Engineer: The target is tRNA-specific adenosine deaminase. Its site is a strand edge with neighbouring loops and helices, met by a 74-residue minibinder.

Target sequence: MERPSWDDYFLKISKVVADRSSCLRNKVGAVIVKDKDIISTGYNGSPQYQKNCLEIGFCYRNKNNIPSGTQLERCRAVGSHAESNAISLAARNGHSTSDSTIYITGHSVVCNQCKALIANANIKRVVLLTPKNELFEFIPSRDWTVHSVDE

Starting binder: NNEDPKHIETFAIYVFYEAEKSGKYKWKKDPDDPDVEYLEVIATFRGDRYRLRKFRRKNGPTRYRIELISRHHQ

The predicted pose of the binder on its target:
Amino acid sequence: MERPSWDDYFLKISKVVADRSSCLRNKVGAVIVKDKDIISTGYNGSPQYQKNCLEIGFCYRNKNNIPSGTQLERCRAVGSHAESNAISLAARNGHSTSDSTIYITGHSVVCNQCKALIANANIKRVVLLTPKNELFEFIPSRDWTVHSVDE
Amino acid sequence: NNEDPKHIETFAIYVFYEAEKSGKYKWKKDPDDPDVEYLEVIATFRGDRYRLRKFRRKNGPTRYRIELISRHHQ
Repeated sequence: MERPSWDDYFLKISKVVADRSSCLRNKVGAVIVKDKDIISTGYNGSPQYQKNCLEIGFCYRNKNNIPSGTQLERCRAVGSHAESNAISLAARNGHSTSDSTIYITGHSVVCNQCKALIANANIKRVVLLTPKNELFEFIPSRDWTVHSVDE
Repeated sequence: NNEDPKHIETFAIYVFYEAEKSGKYKWKKDPDDPDVEYLEVIATFRGDRYRLRKFRRKNGPTRYRIELISRHHQ
């Protein structure tokens, strides 16, 4: 069996990263790579110093039947997405994310807030693999609208 | 309306579902890789025009490439 492509390799690593997620609804992983070196990782879950849903024993959104992608502020992990956590860790460690690729697994979209952060972090390329095995590739400087307004 | 996709990813999946159902689009061979075929649809999402491509190959995930063609400023 042949070696996986670099994209397949880093997507597999992102799936392993997602296994640490404390989210009871969706396990999301992110890996930031520059020149084939992993410079940061992140998974979704409650921010540092706060109890996560595994510790509490239930997911607020599941208990209240809140559909995926709606009312995102009604979650203990508000703002603590795999993507944003990977970017925050890179910043905490003093690693530039310029001209990097971010690999994201476990979610069906990159939310607009994370799209804005990715663009501002000067990340060159985004590779998203959804739970339905759909692969999306983006070049943020060229390829996406980050707002939800109609015009 | 409230039913419109909020994310380009969801929009792209819907566009290709409808395009394939219509029967009006033909899979083309990738000139650089004979194992890859693609469909192309030009579509408008939130006022901006996009070139959307959906790629398939014998082994591997369905792949989508989304390219902004032009922004329509209002």

Analyst: Every structure and binding outcome here is a computer prediction, not a measurement. The binder's third strand pairs with the backbone of target Leu135 and Glu137, while its first helix rests against target Val109, Phe136 and Phe138.

Engineer: The first trial puts glutamine in place of Glu9, alanine in place of Tyr50 and isoleucine in place of Leu68. On the target, Glu9 touches Val109, Phe136 and Phe138, hydrogen-bonds to Val110's backbone and pairs with Lys115. Tyr50 hydrogen-bonds to target Thr145, and Leu68 meets target Arg142. What happens?

Analyst: Predicted binding weakens greatly, so the start remains the baseline. The binder has no reliable placement. Lost polar contacts may contribute, but no single substitution can be blamed.

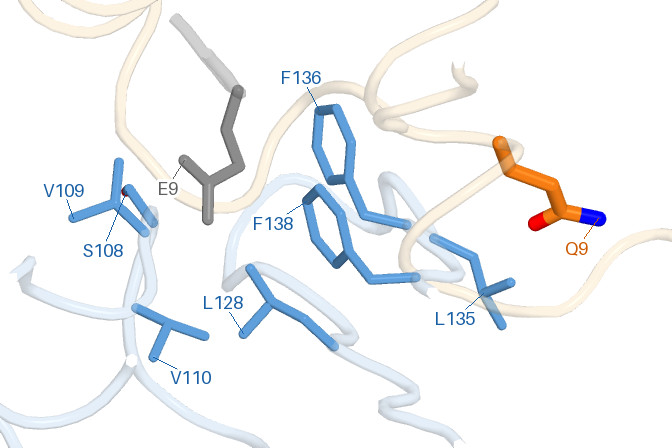
Glutamine in place of Glu9, overlaid on the earlier pose near target Val109, Phe136 and Phe138, with the old side chain gray, the new orange and target residues blue. Only one of the repeated predictions is pictured each time, with dashes for its possible hydrogen bonds; the text goes by what most predictions agree on, which may be fewer bonds.

Engineer: What about valine in place of Ile13, lysine in place of Arg57 and proline in place of Ile66? Both isoleucines touch target Phe136, Ile66 also touches Phe138, and Arg57 has no lasting contact.

Analyst: The calculation favors this set, which becomes the baseline. Val13 keeps target Phe136, while Pro66, in the third strand, keeps only Phe138. Binder Glu9 gains target Leu128, and binder Glu67 forms a salt bridge with Arg142. Smaller side chains may let the surfaces settle together.

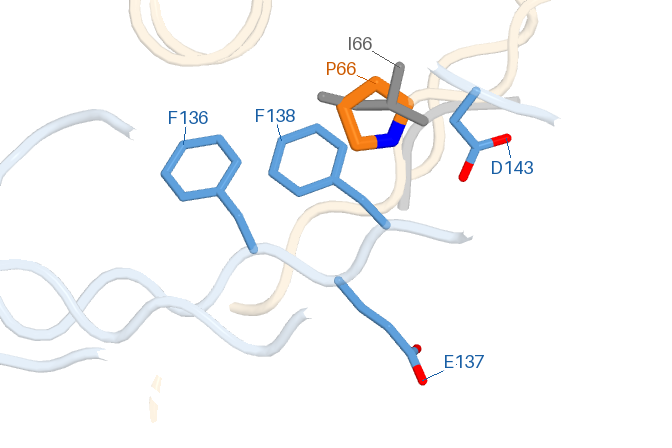
Proline in place of Ile66, beside target Phe136 and Phe138.

Engineer: Next come leucine in place of Asn2, which has no steady partner, and isoleucine in place of Pro66, which rests on target Phe138.

Analyst: This is expected to be a weaker binder. Leu2 finds no partner. Ile66 regains target Phe136, but the recently gained contacts with target Leu128 and Arg142 disappear.

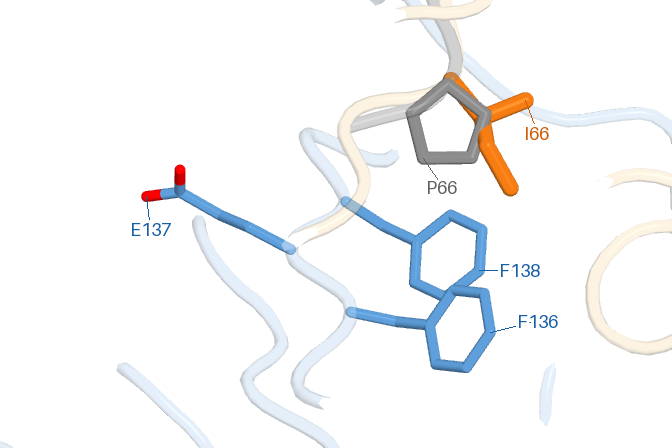
Isoleucine in place of Pro66, near target Phe136, Glu137 and Phe138.

Engineer: And isoleucine in place of Pro66 alone, against that same target Phe138?

Analyst: That too is predicted to weaken binding, so proline stays. Isoleucine touches both target phenylalanines, while binder Glu9 loses Leu128. Proline's compact ring or restricted backbone may suit this spot better than broader packing does.

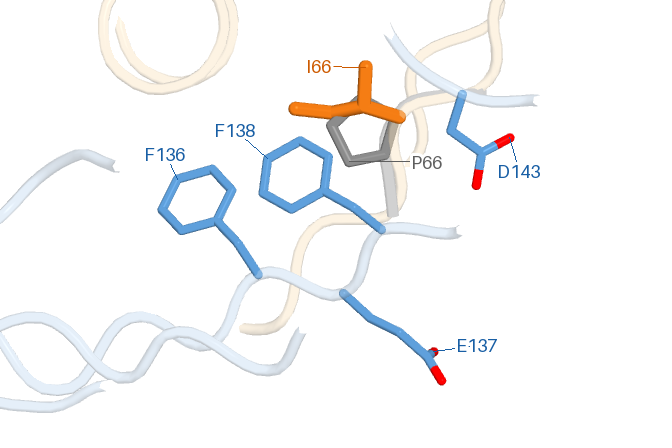
Isoleucine in place of Pro66, with target Phe136, Phe138 and Asp143.

Engineer: How does lysine in place of Gly60 fare? That loop glycine makes no regular target contact.

Analyst: It is predicted to strengthen binding and joins the baseline. Lys60 forms a salt bridge with the target's Asp8, the likely source of the gain. Binder Pro61 also trades target Leu135 for Leu129, and binder Glu67 loses its salt bridge.

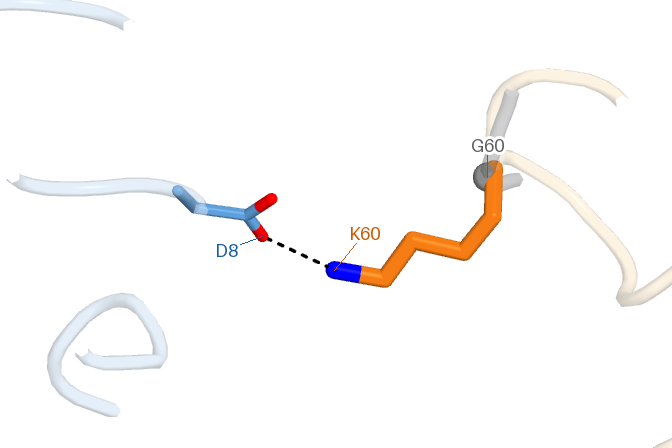
Lysine in place of Gly60, with target Asp8.

Engineer: Then glutamate in place of Thr10, a helix residue that grazes target Val109?

Analyst: Predicted binding is essentially unchanged, and the baseline keeps threonine. Glu10 lies more fully against the valine, but a hydrophobic partner presumably offers its charge nothing.

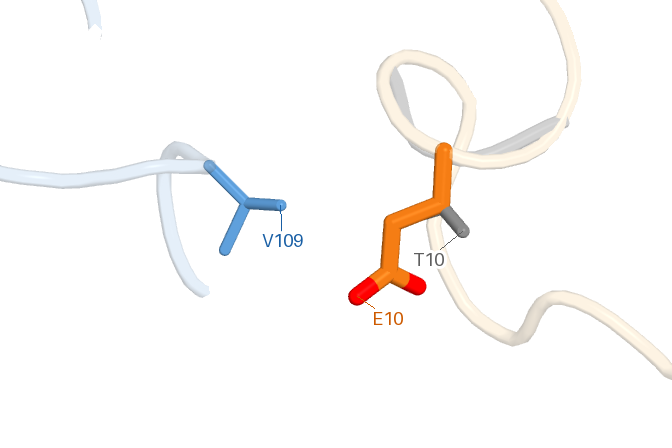
Glutamate in place of Thr10, beside target Val109.

Engineer: Now take serine in place of Ile8, asparagine in place of Phe45 and tryptophan in place of Arg46. Ile8 contacts target Phe138, Phe45 contacts target His147, and Arg46 has no consistent partner in this baseline.

Analyst: The calculation disfavors the trio. Ser8 only brushes target Lys115 and Phe138, and neither Asn45 nor Trp46 engages. Replacing two hydrophobic side chains with smaller polar ones probably costs packing, though their effects aren't separated.

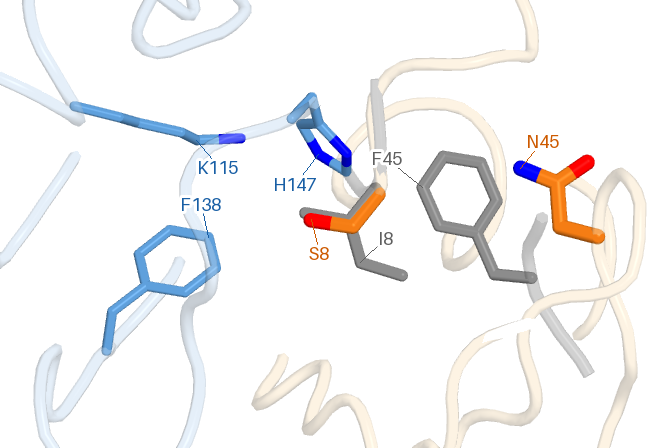
Serine in place of Ile8 and asparagine in place of Phe45, with target Lys115, Phe138 and His147.

Engineer: What of glutamine in place of Lys6, phenylalanine in place of Val13 and tryptophan in place of Tyr64? Lys6 has no stable contact, and Val13 touches target Phe136. Tyr64 lies against target Glu134 and Phe136 and pairs with the backbone of Leu135 and Glu137.

Analyst: A much weaker binder is expected, and no dependable bound arrangement emerges. Two enlarged side chains might crowd target Phe136, but there are no contacts to confirm that.

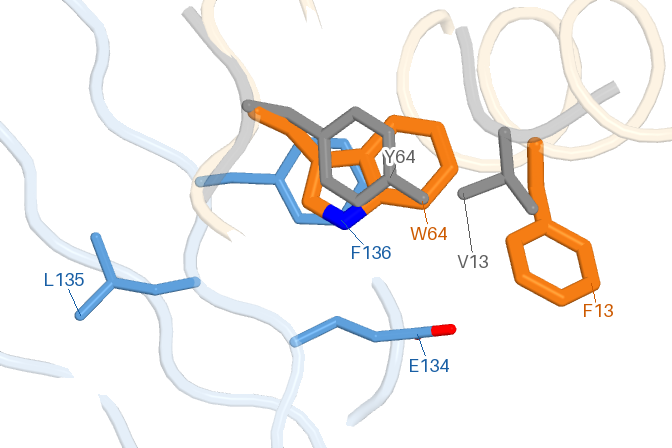
Tryptophan in place of Tyr64 and phenylalanine in place of Val13, near target Glu134, Leu135 and Phe136.

Engineer: Another trial has tyrosine in place of Lys60 and tyrosine in place of Arg63. Lys60 pairs with target Asp8, while Arg63 touches target Leu135 and forms a salt bridge with Glu137.

Analyst: Together they are predicted to weaken binding sharply. Both tyrosines settle on target Leu135, and both salt bridges vanish. The added aromatic packing apparently cannot make up for losing the two together.

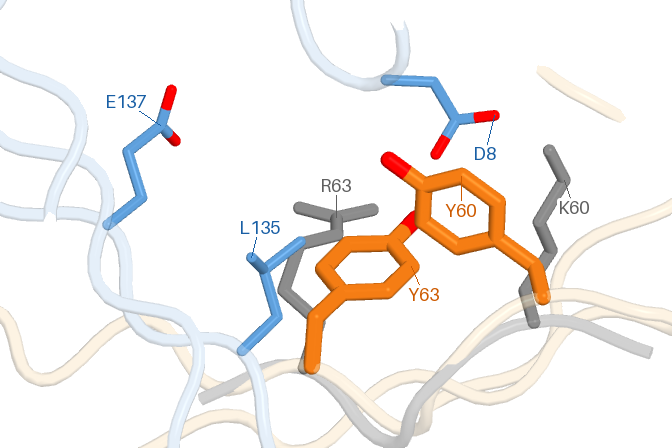
Tyrosines in place of Lys60 and Arg63, with target Asp8, Leu135 and Glu137.

Engineer: Suppose we have glutamine in place of Arg46, leucine in place of Tyr64 and leucine in place of Arg71. Arg46 is unengaged, Tyr64 lies on target Glu134 and Phe136, and Arg71 skims target Val146.

Analyst: The calculation disfavors that combination. Leu64 preserves tyrosine's partners and backbone bonds, Gln46 reaches target Ser148, and Leu71 has no partner. Binder Glu67 loses target Arg142. An aromatic ring may fit position 64 better, but the contacts don't settle the cause.

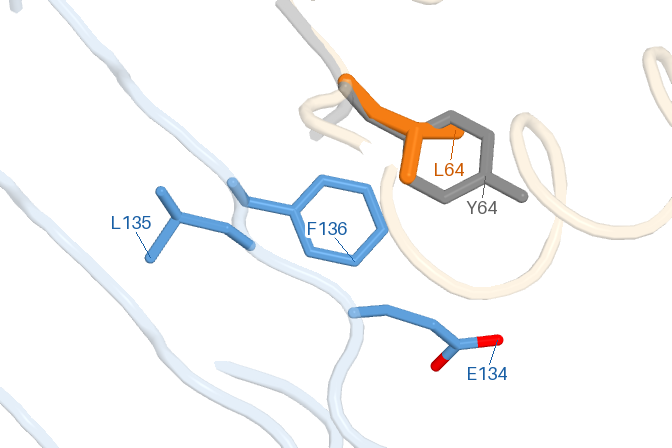
Leucine in place of Tyr64, beside target Glu134, Leu135 and Phe136.

Engineer: And asparagine in place of Asp48, currently without a steady partner, plus leucine in place of Arg63, which touches target Leu135 and pairs with Glu137?

Analyst: This is expected to be a stronger binder, and both substitutions enter the baseline. Leu63 gives up the salt bridge but covers target Leu135 and Phe136, plausibly a better hydrophobic match, while binder Arg65 lies against Glu137. Asn48 meets target Thr145, to which binder Tyr50 again hydrogen-bonds. Either substitution could supply the gain.

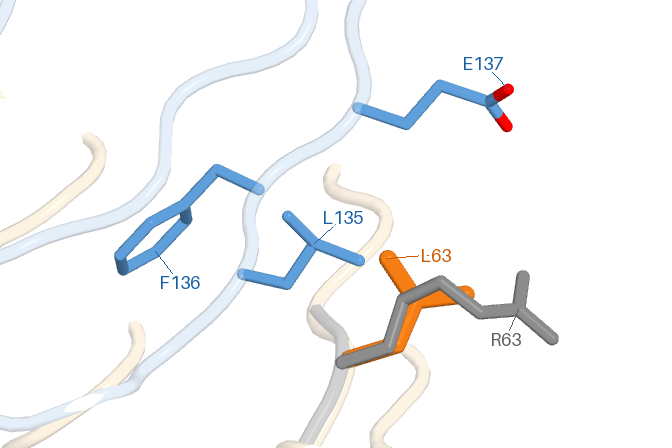
Leucine in place of Arg63, with target Leu135, Phe136 and Glu137.

Engineer: Consider glycine in place of Lys6, arginine in place of Glu9 and aspartate in place of Glu67. Lys6 grazes target Asn112, Glu9 spans the target's hydrophobic patch and pairs with Lys115, and Glu67 leans on target Arg142.

Analyst: Binding is predicted to weaken greatly, and the binder shifts. Arg9 reaches target Ser108 and keeps Phe136, but binder Ile8 leaves Phe138 and binder Tyr50 leaves Thr145. Asp67 pairs with target Arg142 yet sits near the like-charged Asp143. Repulsion there, or between Arg9 and target Lys115, could drive the shift.

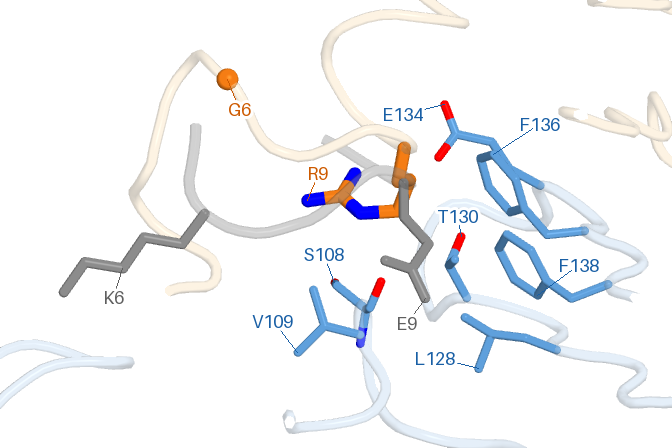
Arginine in place of Glu9 and glycine in place of Lys6, with target Ser108, Val109, Phe136 and Phe138.

Engineer: The next trial puts aspartate in place of Thr10, aspartate in place of Asn48 and isoleucine in place of Pro66. On the target, Thr10 grazes Val109, Asn48 touches Thr145 and Pro66 touches Phe138. How do they fare?

Analyst: These are predicted to weaken binding. Asp10 still only brushes target Val109, Asp48 hydrogen-bonds to Thr145, and Ile66 adds Phe136. Losing proline is a likely contributor, given that substitution's result alone.

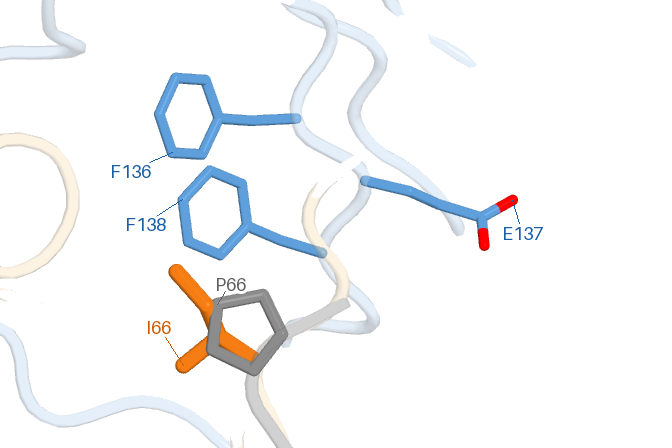
Isoleucine in place of Pro66, alongside target Phe136, Glu137 and Phe138.

Engineer: What about isoleucine in place of Glu9, with lysine in place of Arg71? Glu9 lies on the target's hydrophobic patch and makes polar bonds to its Val110 and Lys115, while Arg71 now lacks a partner.

Analyst: The prediction stays about level, so the baseline stands. Ile9 loses the polar bonds but keeps target Val109, Phe136 and Phe138. Lys71 touches target Val146 and hydrogen-bonds to Thr145's backbone. Packing may matter more than negative charge at position 9, unless Lys71 is masking a loss.

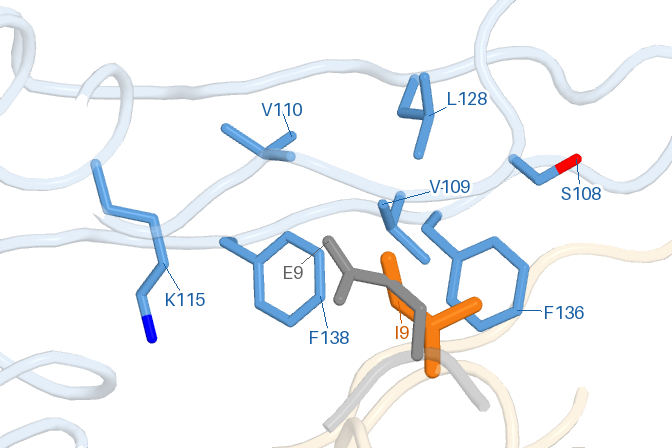
Isoleucine in place of Glu9, among target Val109, Lys115, Phe136 and Phe138.

Engineer: Next is tyrosine in place of Ile8, the helix residue against target Phe138.

Analyst: That substitution is predicted to weaken binding. Tyr8 still meets the phenylalanine, but binder Val13 loses target Phe136 and binder Glu67 loses Arg142. The larger ring probably disturbs how the helix sits.

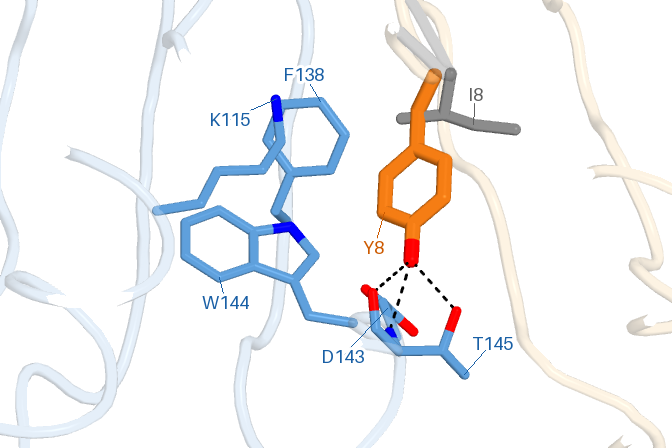
Tyrosine in place of Ile8, near target Lys115, Phe138 and Trp144.

Engineer: How about histidine in place of Val13, asparagine in place of Tyr50 and tyrosine in place of Pro66? Their target partners are Phe136, Thr145 and Phe138, respectively.

Analyst: The calculation strongly disfavors them and cannot place the binder with confidence. Crowding beside the target phenylalanines is one possibility, and losing Tyr50's reach is another.

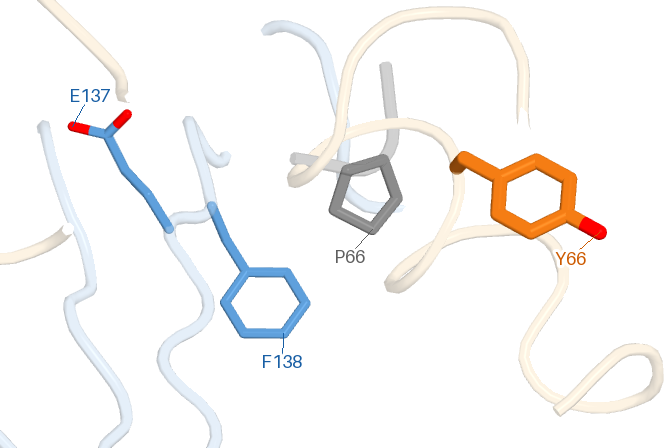
Tyrosine in place of Pro66, beside target Glu137 and Phe138.

Engineer: And methionine in place of Pro61, a loop residue touching target Leu129 and Asn133?

Analyst: A weaker binder is expected. Met61 keeps only Leu129, and the salt bridge to target Lys115 and hydrogen bond to Thr145 disappear. Proline may hold the loop in a shape that aligns the neighbouring strand.

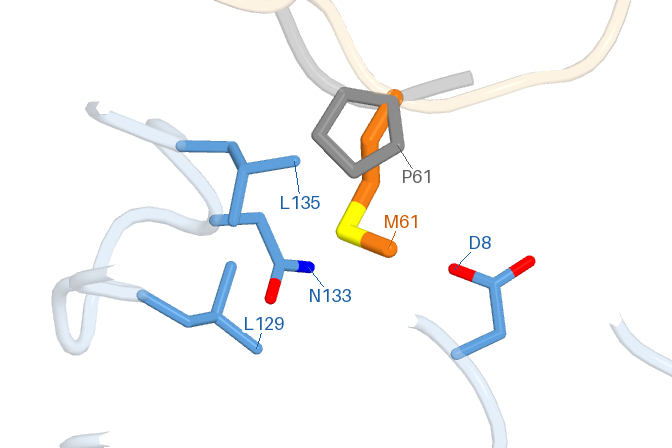
Methionine in place of Pro61, with target Leu129, Asn133 and Leu135.

Engineer: Which design comes out best?

Analyst: The one carrying Val13, Asn48, Lys57, Lys60, Leu63 and Pro66. It has a confidently modelled interface and is predicted to bind far more strongly than the start.

Final binder: NNEDPKHIETFAVYVFYEAEKSGKYKWKKDPDDPDVEYLEVIATFRGNRYRLRKFRKKNKPTLYRPELISRHHQ

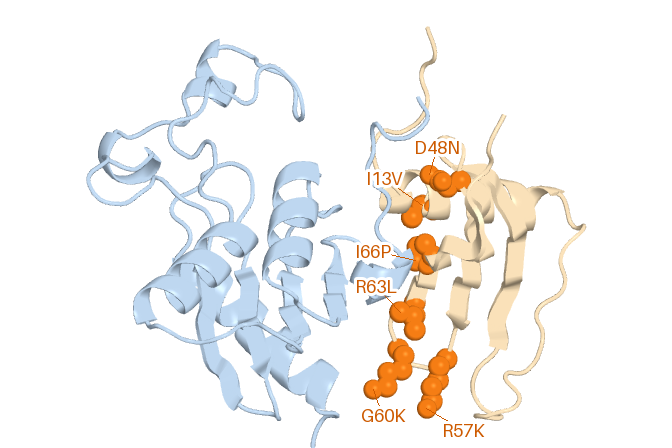
The final complex, with the target pale blue, the binder pale orange and side chains differing from the start as orange spheres.

Engineer: So what does this target want?

Analyst: The predictions favor backbone pairing from binder Thr62 and Tyr64 to the target's strand, with compact packing around target Phe136 and Phe138: isoleucine at 8, valine at 13, leucine at 63 and proline at 66. Position 9 accommodates glutamate or, alongside Lys71, isoleucine. At the edges, they favor lysine at 60 facing target Asp8, proline at 61, and Asn48 and Tyr50 against target Thr145. They disfavor extra bulk near the phenylalanines and, in combined substitutions, arginine at 9 or small polar residues at 8 and 45.